The target was the minimal CRISPR polymerase domain-containing protein from Rhodococcus, or possibly one domain of it: MFAIIDGDDIGPTIEALLLSNDLNGFVERSAEITTSIKLLARKLNEISQASLLSLGGDSMLFEVSDVANREFSEFLHYWNANCKVKVSAGLGHDLQSAFLALRMAKSTGKQRVITFGTF

The starting design was a 69-residue minibinder: QEYKGKPGLYIPDPELGLVPLFYEKGKLKFIKFKEKWDKKKVIEILELFLKSNNEDMREVAKEAIKELQ

Predicted starting complex, target first:
């Protein structure tokens, strides 16, 4: 199955720093976001039978086996509970279902994993 | 019991496992999430599910829209 992960509220946070003319804040926060997203991608890629397919600025795509799904989802839950840069994720058997599940996560509160599947 | 073994949209819960987003066994759980929902966007997304070539995605969307209306 596929997992699409996307950073929550990245744009509004950066926009607020720009509108307040906070150069040091913008530079520091931008670096923090980049470092955090790269760390998340590395940690998820260490999960057995989970493979990073694409990494963007604040988004990423994984291929995840059915057996890795629980560990993958549990790590994302742990990440949102413990890290400053929060993410939403959608999981599904194809890109369409994963993407629409991600949009559902963003529309139902953010900072959560939504999975399309049979359980 | 009707949702067990059926396609659906699910959210993980530490105590309950995977909880269906629209089907409920604990209405209080959906009530807690409802205040954070952008209902207009949720329905718009479900309408995109209705356009899928995947029958399971279409069926899930039909049931979810009924539950939200």
């Amino acid at each position: 199955m596929f997992a699409i992960i996307d950073g929550d509220d990245i744009g509004p946070t950066i926009e607020a720093l720009l509108l307040s003319n906070d150069l040091n804040g913008f530079v520091e926060r931008s670096a923090e976001i980049t470092t955090s997203i790269k760390l998340l991608a590395r940690k998820l890629n260490e999960i057995s039978q989970a493979s990073l397919l694409s990494l963007g600025g604040d988004s990423m795509l994984f291929e995840v086996s059915d057996v890795a799904n629980r560990e993958f989802s549990e790590f994302l839950h742990y990440w949102n509970a413990n890290c400053k840069v929060k993410v939403s994720a959608g999981l599904g058997h194809d890109l369409q279902s994963a993407f629409l599940a991600l949009r559902m996560a963003k529309s139902t509160g953010k900072q959560r994993v939504i999975t399309f599947g049979t359980f | 019991q009707e949702y067990k073994g059926k396609p659906g949209l699910y959210i993980p819960d530490p105590e309950l496992g995977l909880v269906p987003l629209f089907y409920e066994k604990g209405k209080l759980k959906f009530i807690k999430f409802k205040e954070k929902w952008d209902k207009k966007k949720v329905i718009e997304i479900l309408e995109l599910f209705l356009k899928s070539n995947n029958e399971d995605m279409r069926e899930v969307a039909k049931e979810a829209i009924k539950e939200l209306q």

The site combined a strand edge with a helical face. The binder's first strand made backbone hydrogen bonds with target T115 and G117, placing binder L9 against target A101, I114 and F116. Its first helix covered target L100, R103 and M104, while its second reached target Q96, S97 and F116.

All structures and effects described here were computed, not measured. Each variant was compared with the baseline, the best design up to that point. Residues belong to the binder unless marked as the target's.

## Variant 1: E35S

The verdict on E35S was a large loss in predicted binding. E35 sat in a loop without steady target contact, yet replacing it with a small, neutral serine left the complex with no reliable pose. The contacts did not explain this, and the starting design remained the baseline.

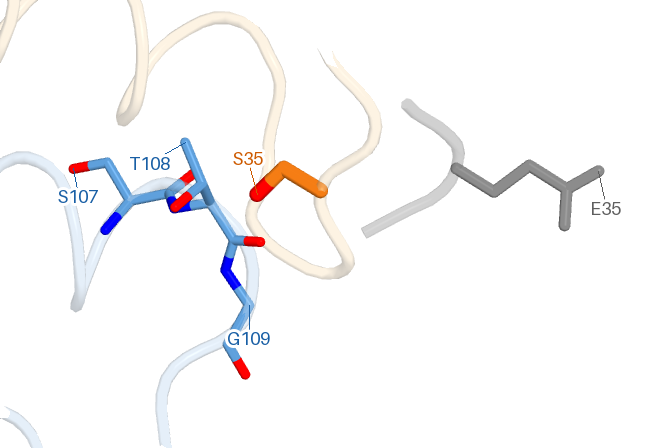
E35S overlaid on the baseline pose near target S107, T108 and G109, with the old side chain gray, the new one orange and target residues blue. Throughout, dashed lines are the polar contacts of just the one model drawn; the discussion ignores those that don't recur across predictions.

## Variant 2: K6E, L46Y, L48E

When K6E, L46Y and L48E were introduced, predicted binding was severely impaired. Loop residue K6 had only grazed the target's tail, but in the first helix L46 had rested on target M104 and L48 on target L100. The variant could not be placed with confidence. A bulky ring or a charge may have suited that nonpolar face poorly, though no mutation was tested alone.

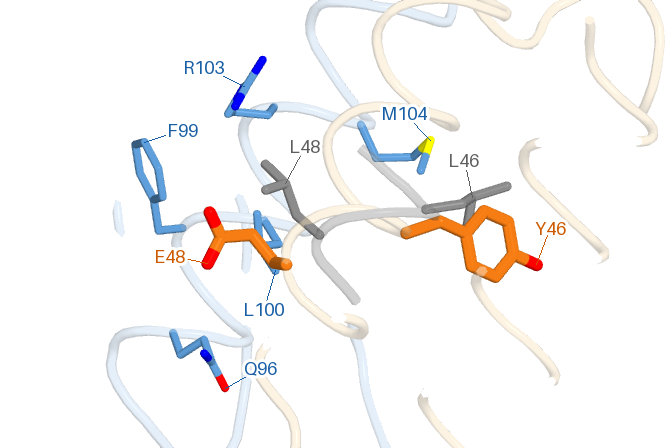
L46Y and L48E overlaid on the baseline pose beside target L100, R103 and M104.

## Variant 3: P12Y

The P12Y variant showed better predicted binding. In the first strand, proline had rested against target V113. Tyrosine formed a backbone hydrogen bond with that residue and reached target S73, E74 and H77, although L9 lost contact with target I114.

Proline lacks the amide hydrogen used in strand pairing, so the mutation probably extended the pairing while adding a broad packing surface. P12Y was carried into the baseline.

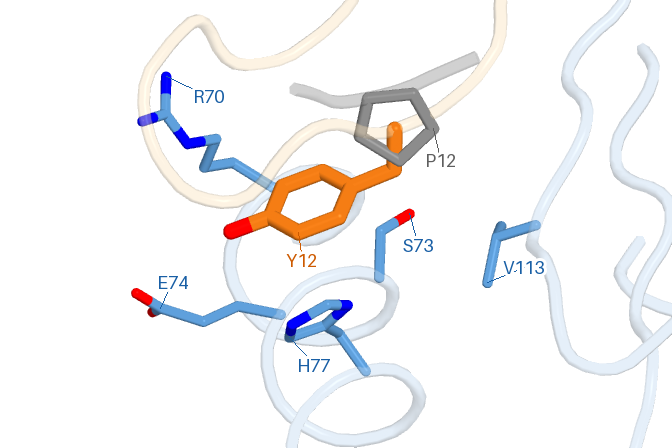
P12Y with target S73, E74, H77 and V113.

## Variant 4: L9F

L9F was worth a look because it sharply impaired predicted binding. Leucine, in the first strand, had touched target A101 and F116. Phenylalanine kept both and added target M104 and I114. More contact did not mean a better fit, perhaps because the rigid ring was the wrong shape for this hydrophobic patch.

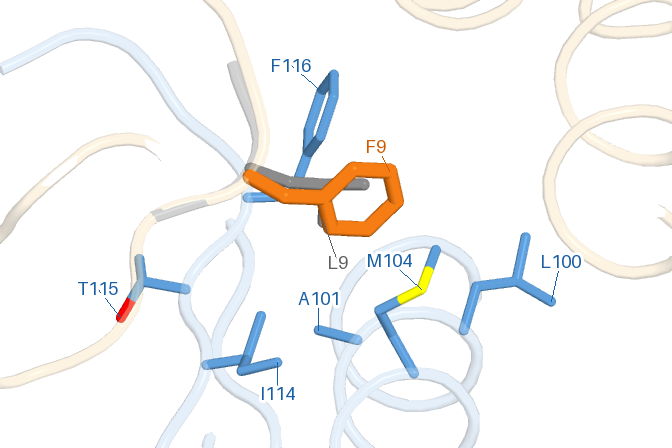
L9F among target A101, M104, I114 and F116.

## Variant 5: P7S, G17E, W37S

The binder received P7S, G17E and W37S, and predicted binding declined. Loop residue S7 gained a hydrogen bond to target T118, and E17 in the second strand formed a salt bridge with target R70. However, shrinking W37 removed its packing on target T108, and neighboring D38 lost its backbone bond to target S107. Releasing that loop may have outweighed the new polar contacts.

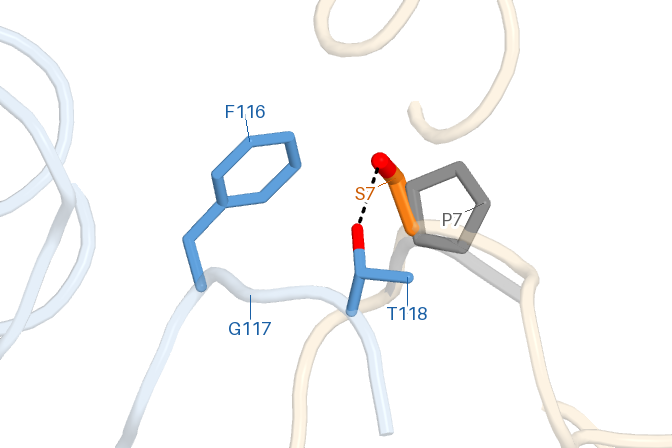
P7S beside target F116, G117 and T118.

## Variant 6: P7H, E35P, L48M

For P7H, E35P and L48M, the computed verdict was a large loss. H7 lay against target F116, G117 and T118, where proline had made only glancing contact, and P35 brushed target T108 and R112. M48 kept leucine's contact with target L100 and added target R103. These added contacts offered no explanation for the drop.

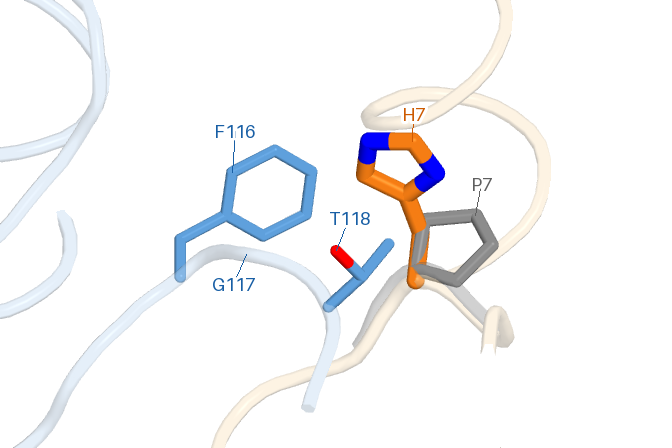
P7H alongside target F116, G117 and T118.

## Variant 7: G5Y, Y12I, L21I

With G5Y, Y12I and L21I introduced, modelled binding was far worse. Loop position 5 traded a backbone hydrogen bond with target F119 for packing, and loop position 21 kept target I114 but lost target M104. I12 preserved the backbone bond to target V113, but not tyrosine's packing on target E74 and H77. F49 also left target F116, so the possible causes were spread across the interface.

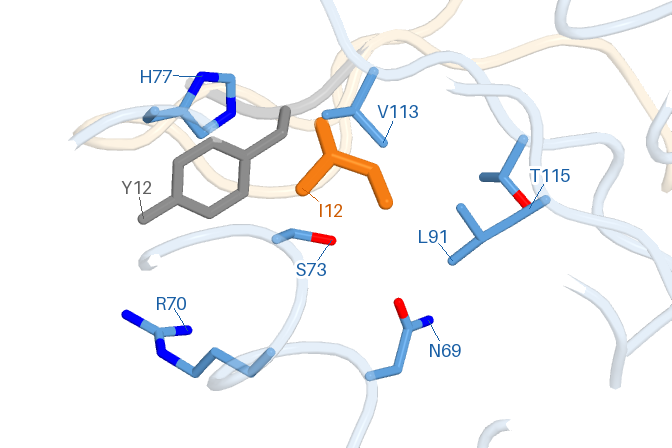
Y12I with target S73, H77, V113 and T115.

## Variant 8: W37Q, S52V, V60P

The W37Q, S52V and V60P variant showed much poorer predicted binding. Position 37 let go of target T108, and D38 again lost its bond to target S107. Loop residue V52 touched target Q96 but could not keep serine's hydrogen bond. P60 gave up valine's contact with target F116, and the proline may also have distorted the second helix.

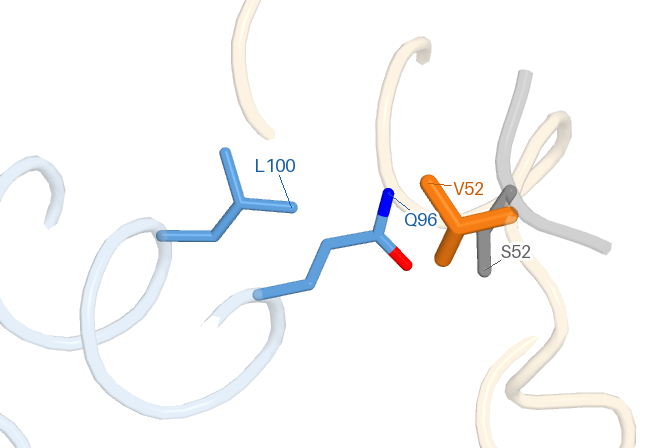
S52V near target Q96 and L100.

## Variant 9: E35Y, D56M, M57L

E35Y, D56M and M57L deserved attention because together they greatly weakened predicted binding. In the second helix, M57 had lain against target Q96, S97 and F116, and D56 had skimmed target F116. E35 had lacked a steady partner. No dependable pose emerged for the variant, leaving the cause unresolved.

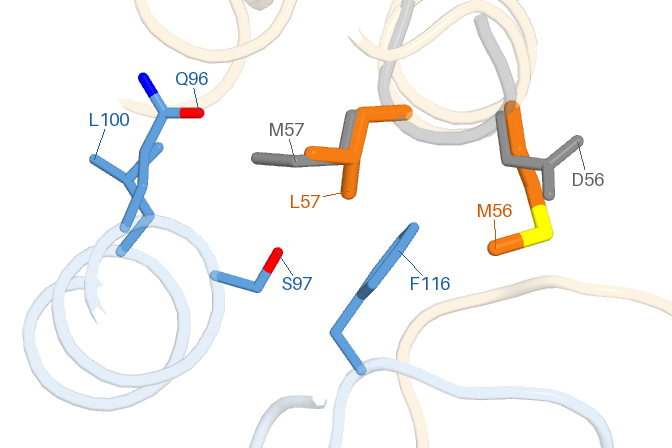
D56M and M57L with target Q96, S97, L100 and F116.

## Variant 10: E35S, K41E, M57E

The binder was changed by E35S, K41E and M57E, and the outcome was an improvement in predicted binding. K41, in the first helix, had only brushed target S107. Glutamate packed there and formed a salt bridge with target R103, a plausible benefit of reversing the charge near an arginine.

E57 kept contact with target F116 and hydrogen-bonded to target S97, despite the nearby negative charge of target D94, while S52 lost its bond to target Q96. S35 had no steady contact, and the same mutation had been unfavorable alone in the starting design. The gain therefore belonged to the set, and all three joined P12Y in the baseline.

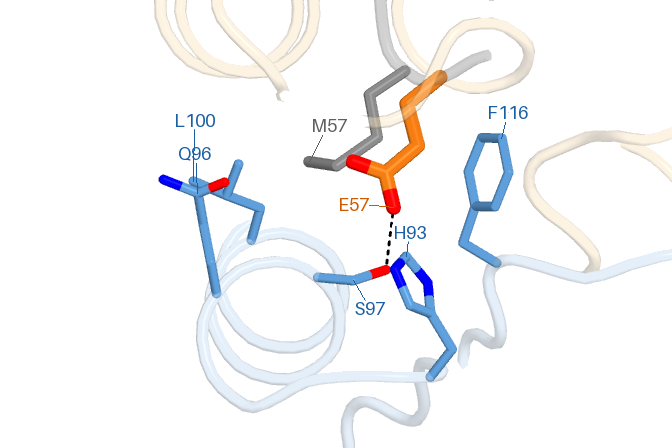
M57E among target H93, Q96, S97 and F116.

## Variant 11: P7V, W37Y, V42M

The verdict on P7V, W37Y and V42M was a heavy loss in predicted binding. Loop residues P7 and W37 had touched target F116 and T108, respectively, and V42 in the first helix had met target M104. Each replacement kept a broadly similar chemistry, which suggested that shape mattered, but the new pose was too uncertain to show where.

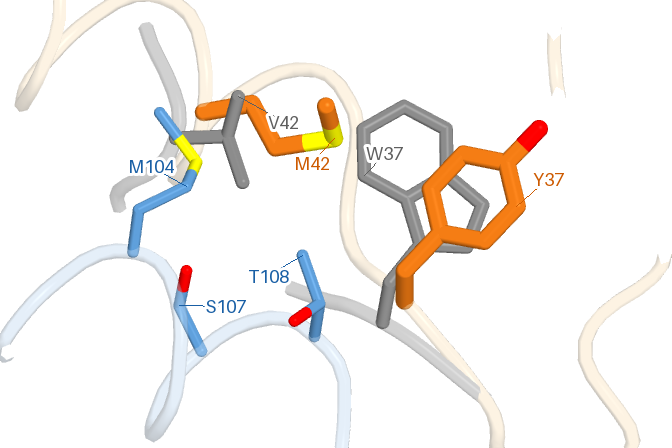
W37Y and V42M beside target M104, S107 and T108.

## Variant 12: L9E

When L9E was introduced, predicted binding fell steeply and the binder had no trustworthy placement. In this baseline, L9 nestled against target M104, I114 and F116. A carboxylate there would probably have had to shed water without finding a compensating partner among those nonpolar side chains.

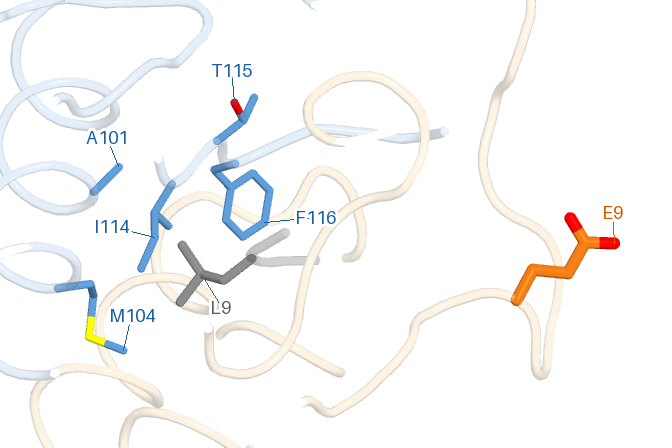
L9E overlaid on the baseline pose among target M104, I114 and F116.

## Variant 13: L18I, E24P, K36G

The L18I, E24P and K36G variant showed essentially unchanged predicted binding. In the second strand, I18 retained target F119 and added target R70. Position 24, in the third strand, still had no steady contact, and loop position 36 remained peripheral, while L9 lost target I114. The small shifts may have balanced out, and the mutations were not kept.

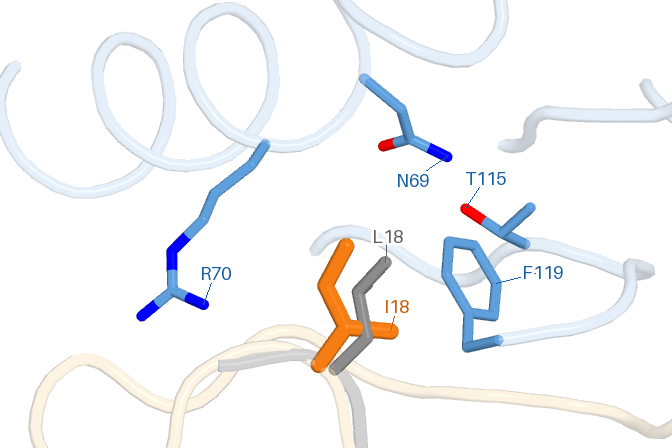
L18I with target R70, T115 and F119.

## Variant 14: L9K

L9K was instructive because it severely impaired modelled binding. Lysine replaced the leucine lying against target M104, I114 and F116, and no reliable pose resulted. Since both charges fared badly at this strand position, the likely problem was burying a charge of either sign.

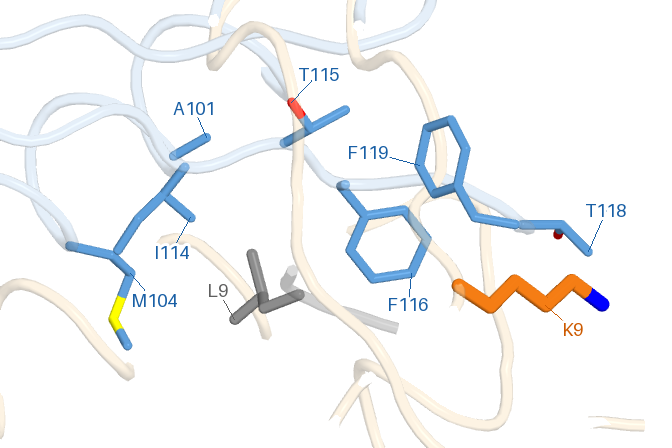
L9K overlaid on the baseline pose near target A101, M104, I114 and F116.

## Variant 15: E57Q

The mutation E57Q was made in the second helix, and predicted binding declined sharply. Glutamine removed the like-charge pairing with target D94 and still touched target F116, but lost the hydrogen bond to target S97. P7 and D56 also left target F116, and N54 left target H93. Glutamate apparently supported a local arrangement worth more than any repulsion it caused.

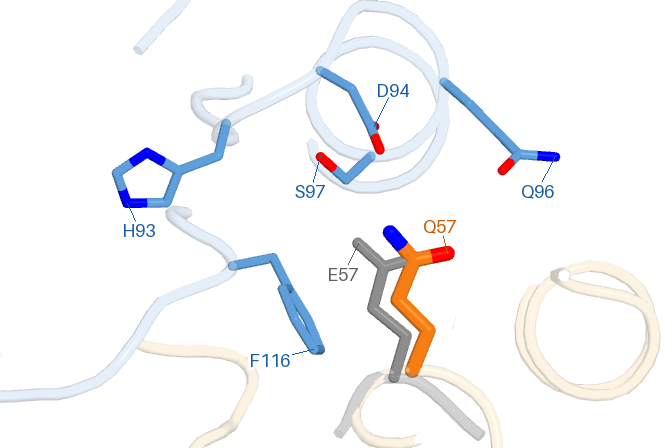
E57Q with target H93, D94, S97 and F116.

## Variant 16: I11R, L28Q, I45L

For I11R, L28Q and I45L, the predicted verdict was a loss. I11, in the first strand, had packed against target R112 and I114, whereas arginine merely grazed target V113, possibly repelled by target R112. In the first helix, L45 kept target L100 and R103 but missed target M104. Position 28, in the fourth strand, had no steady contact either way. New contacts with the target's tail apparently did not compensate.

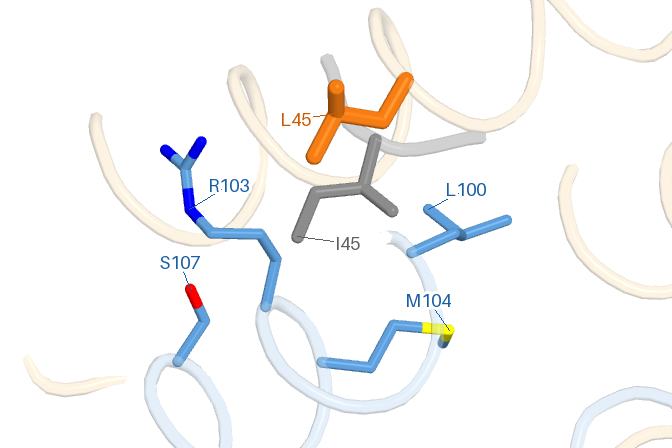
I45L facing target L100, R103 and M104.

## Variant 17: E57R

Once E57R was introduced, computed binding was greatly impaired. Arginine looked attractive locally, forming a salt bridge with target D94 and hydrogen bonds to target Q96 and S97 while keeping target F116. Yet, as with glutamine, P7 and D56 lost target F116 and N54 lost target H93. This shared pattern suggested that the surrounding packing mattered more than the polar bonds of position 57 itself.

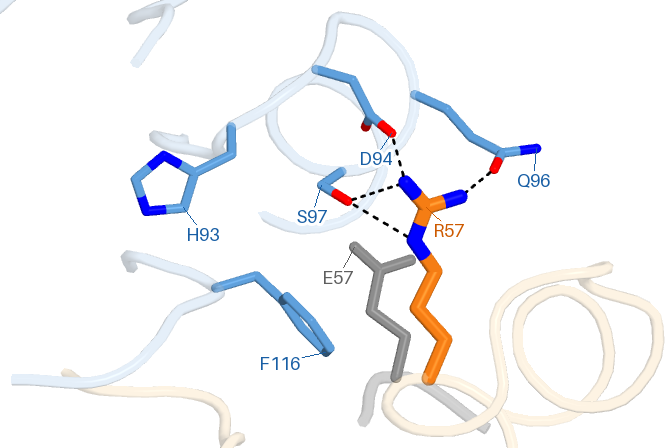
E57R with target D94, Q96, S97 and F116.

## Variant 18: P14F, E41K, I45V

The P14F, E41K and I45V variant showed far poorer predicted binding. Loop position 14 touched target H77 both before and after. Restoring K41 removed the salt bridge with target R103, and the shorter V45 no longer reached target L100. F49 and N54 also lost target F116 and H93, respectively. A less secure first helix was a plausible cause, though the mutations were not separated.

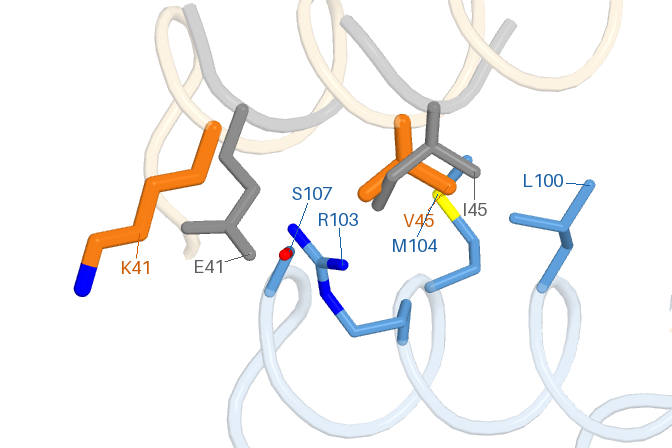
E41K and I45V beside target L100, R103, M104 and S107.

## Variant 19: L9V

L9V merited a look because it strongly reduced predicted binding. Valine is hydrophobic and generally suits strands, but here it kept only target F116 and fell short of target M104 and I114. P7 and D56 lost target F116 as well. Together with the phenylalanine and charged variants, this suggested that position 9 needed leucine's size and shape as well as its nonpolar character.

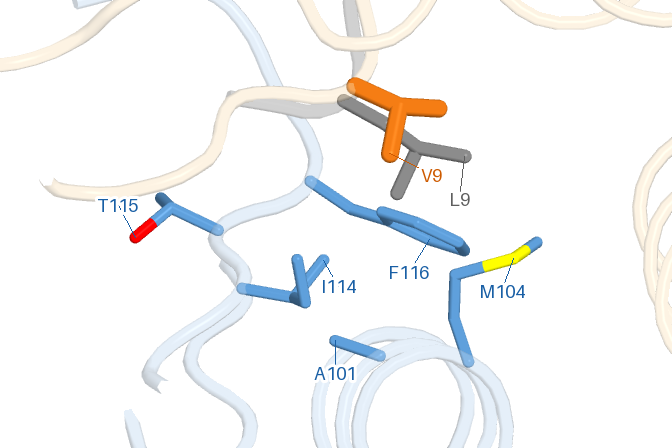
L9V among target M104, I114 and F116.

## The best design and what the target wants

The best design was variant 10, which carried P12Y, E35S, K41E and M57E. Its predicted binding was far better than that of the starting design, and its interface was modelled with confidence.

Its sequence was: QEYKGKPGLYIYDPELGLVPLFYEKGKLKFIKFKSKWDKKEVIEILELFLKSNNEDEREVAKEAIKELQ

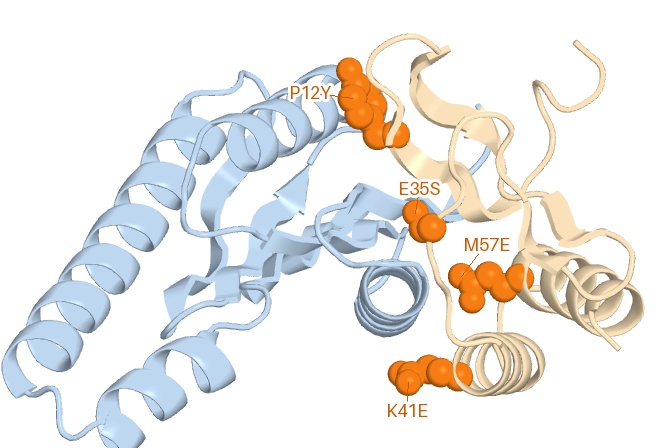
The final complex, with the target pale blue, the binder pale orange and the side chains that differ from the start as orange spheres.

The predictions favored a binder that paired its backbone with the target's edge, through G5, G8, Y10 and Y12 against target F119, G117, T115 and V113. Position 12 did better with tyrosine, which offered both an amide hydrogen and a ring that reached target S73, E74 and H77. Position 9 called for leucine against target M104, I114 and F116.

On the helical face, the favored design kept hydrophobic V42, I45, L48 and F49 over target L100 and M104, with acidic E41 beside target R103. It also kept nonpolar I11 on target I114 and W37 on target T108, although evidence for these positions came only from contacts or combined mutations. At position 57, single mutations showed a clear computed preference for glutamate over glutamine or arginine.

The predictions argued against a charged, smaller or aromatic residue at position 9. Less directly, they disfavored small or polar replacements for W37, proline at position 60, and new polar contacts gained at the expense of packing around target F116.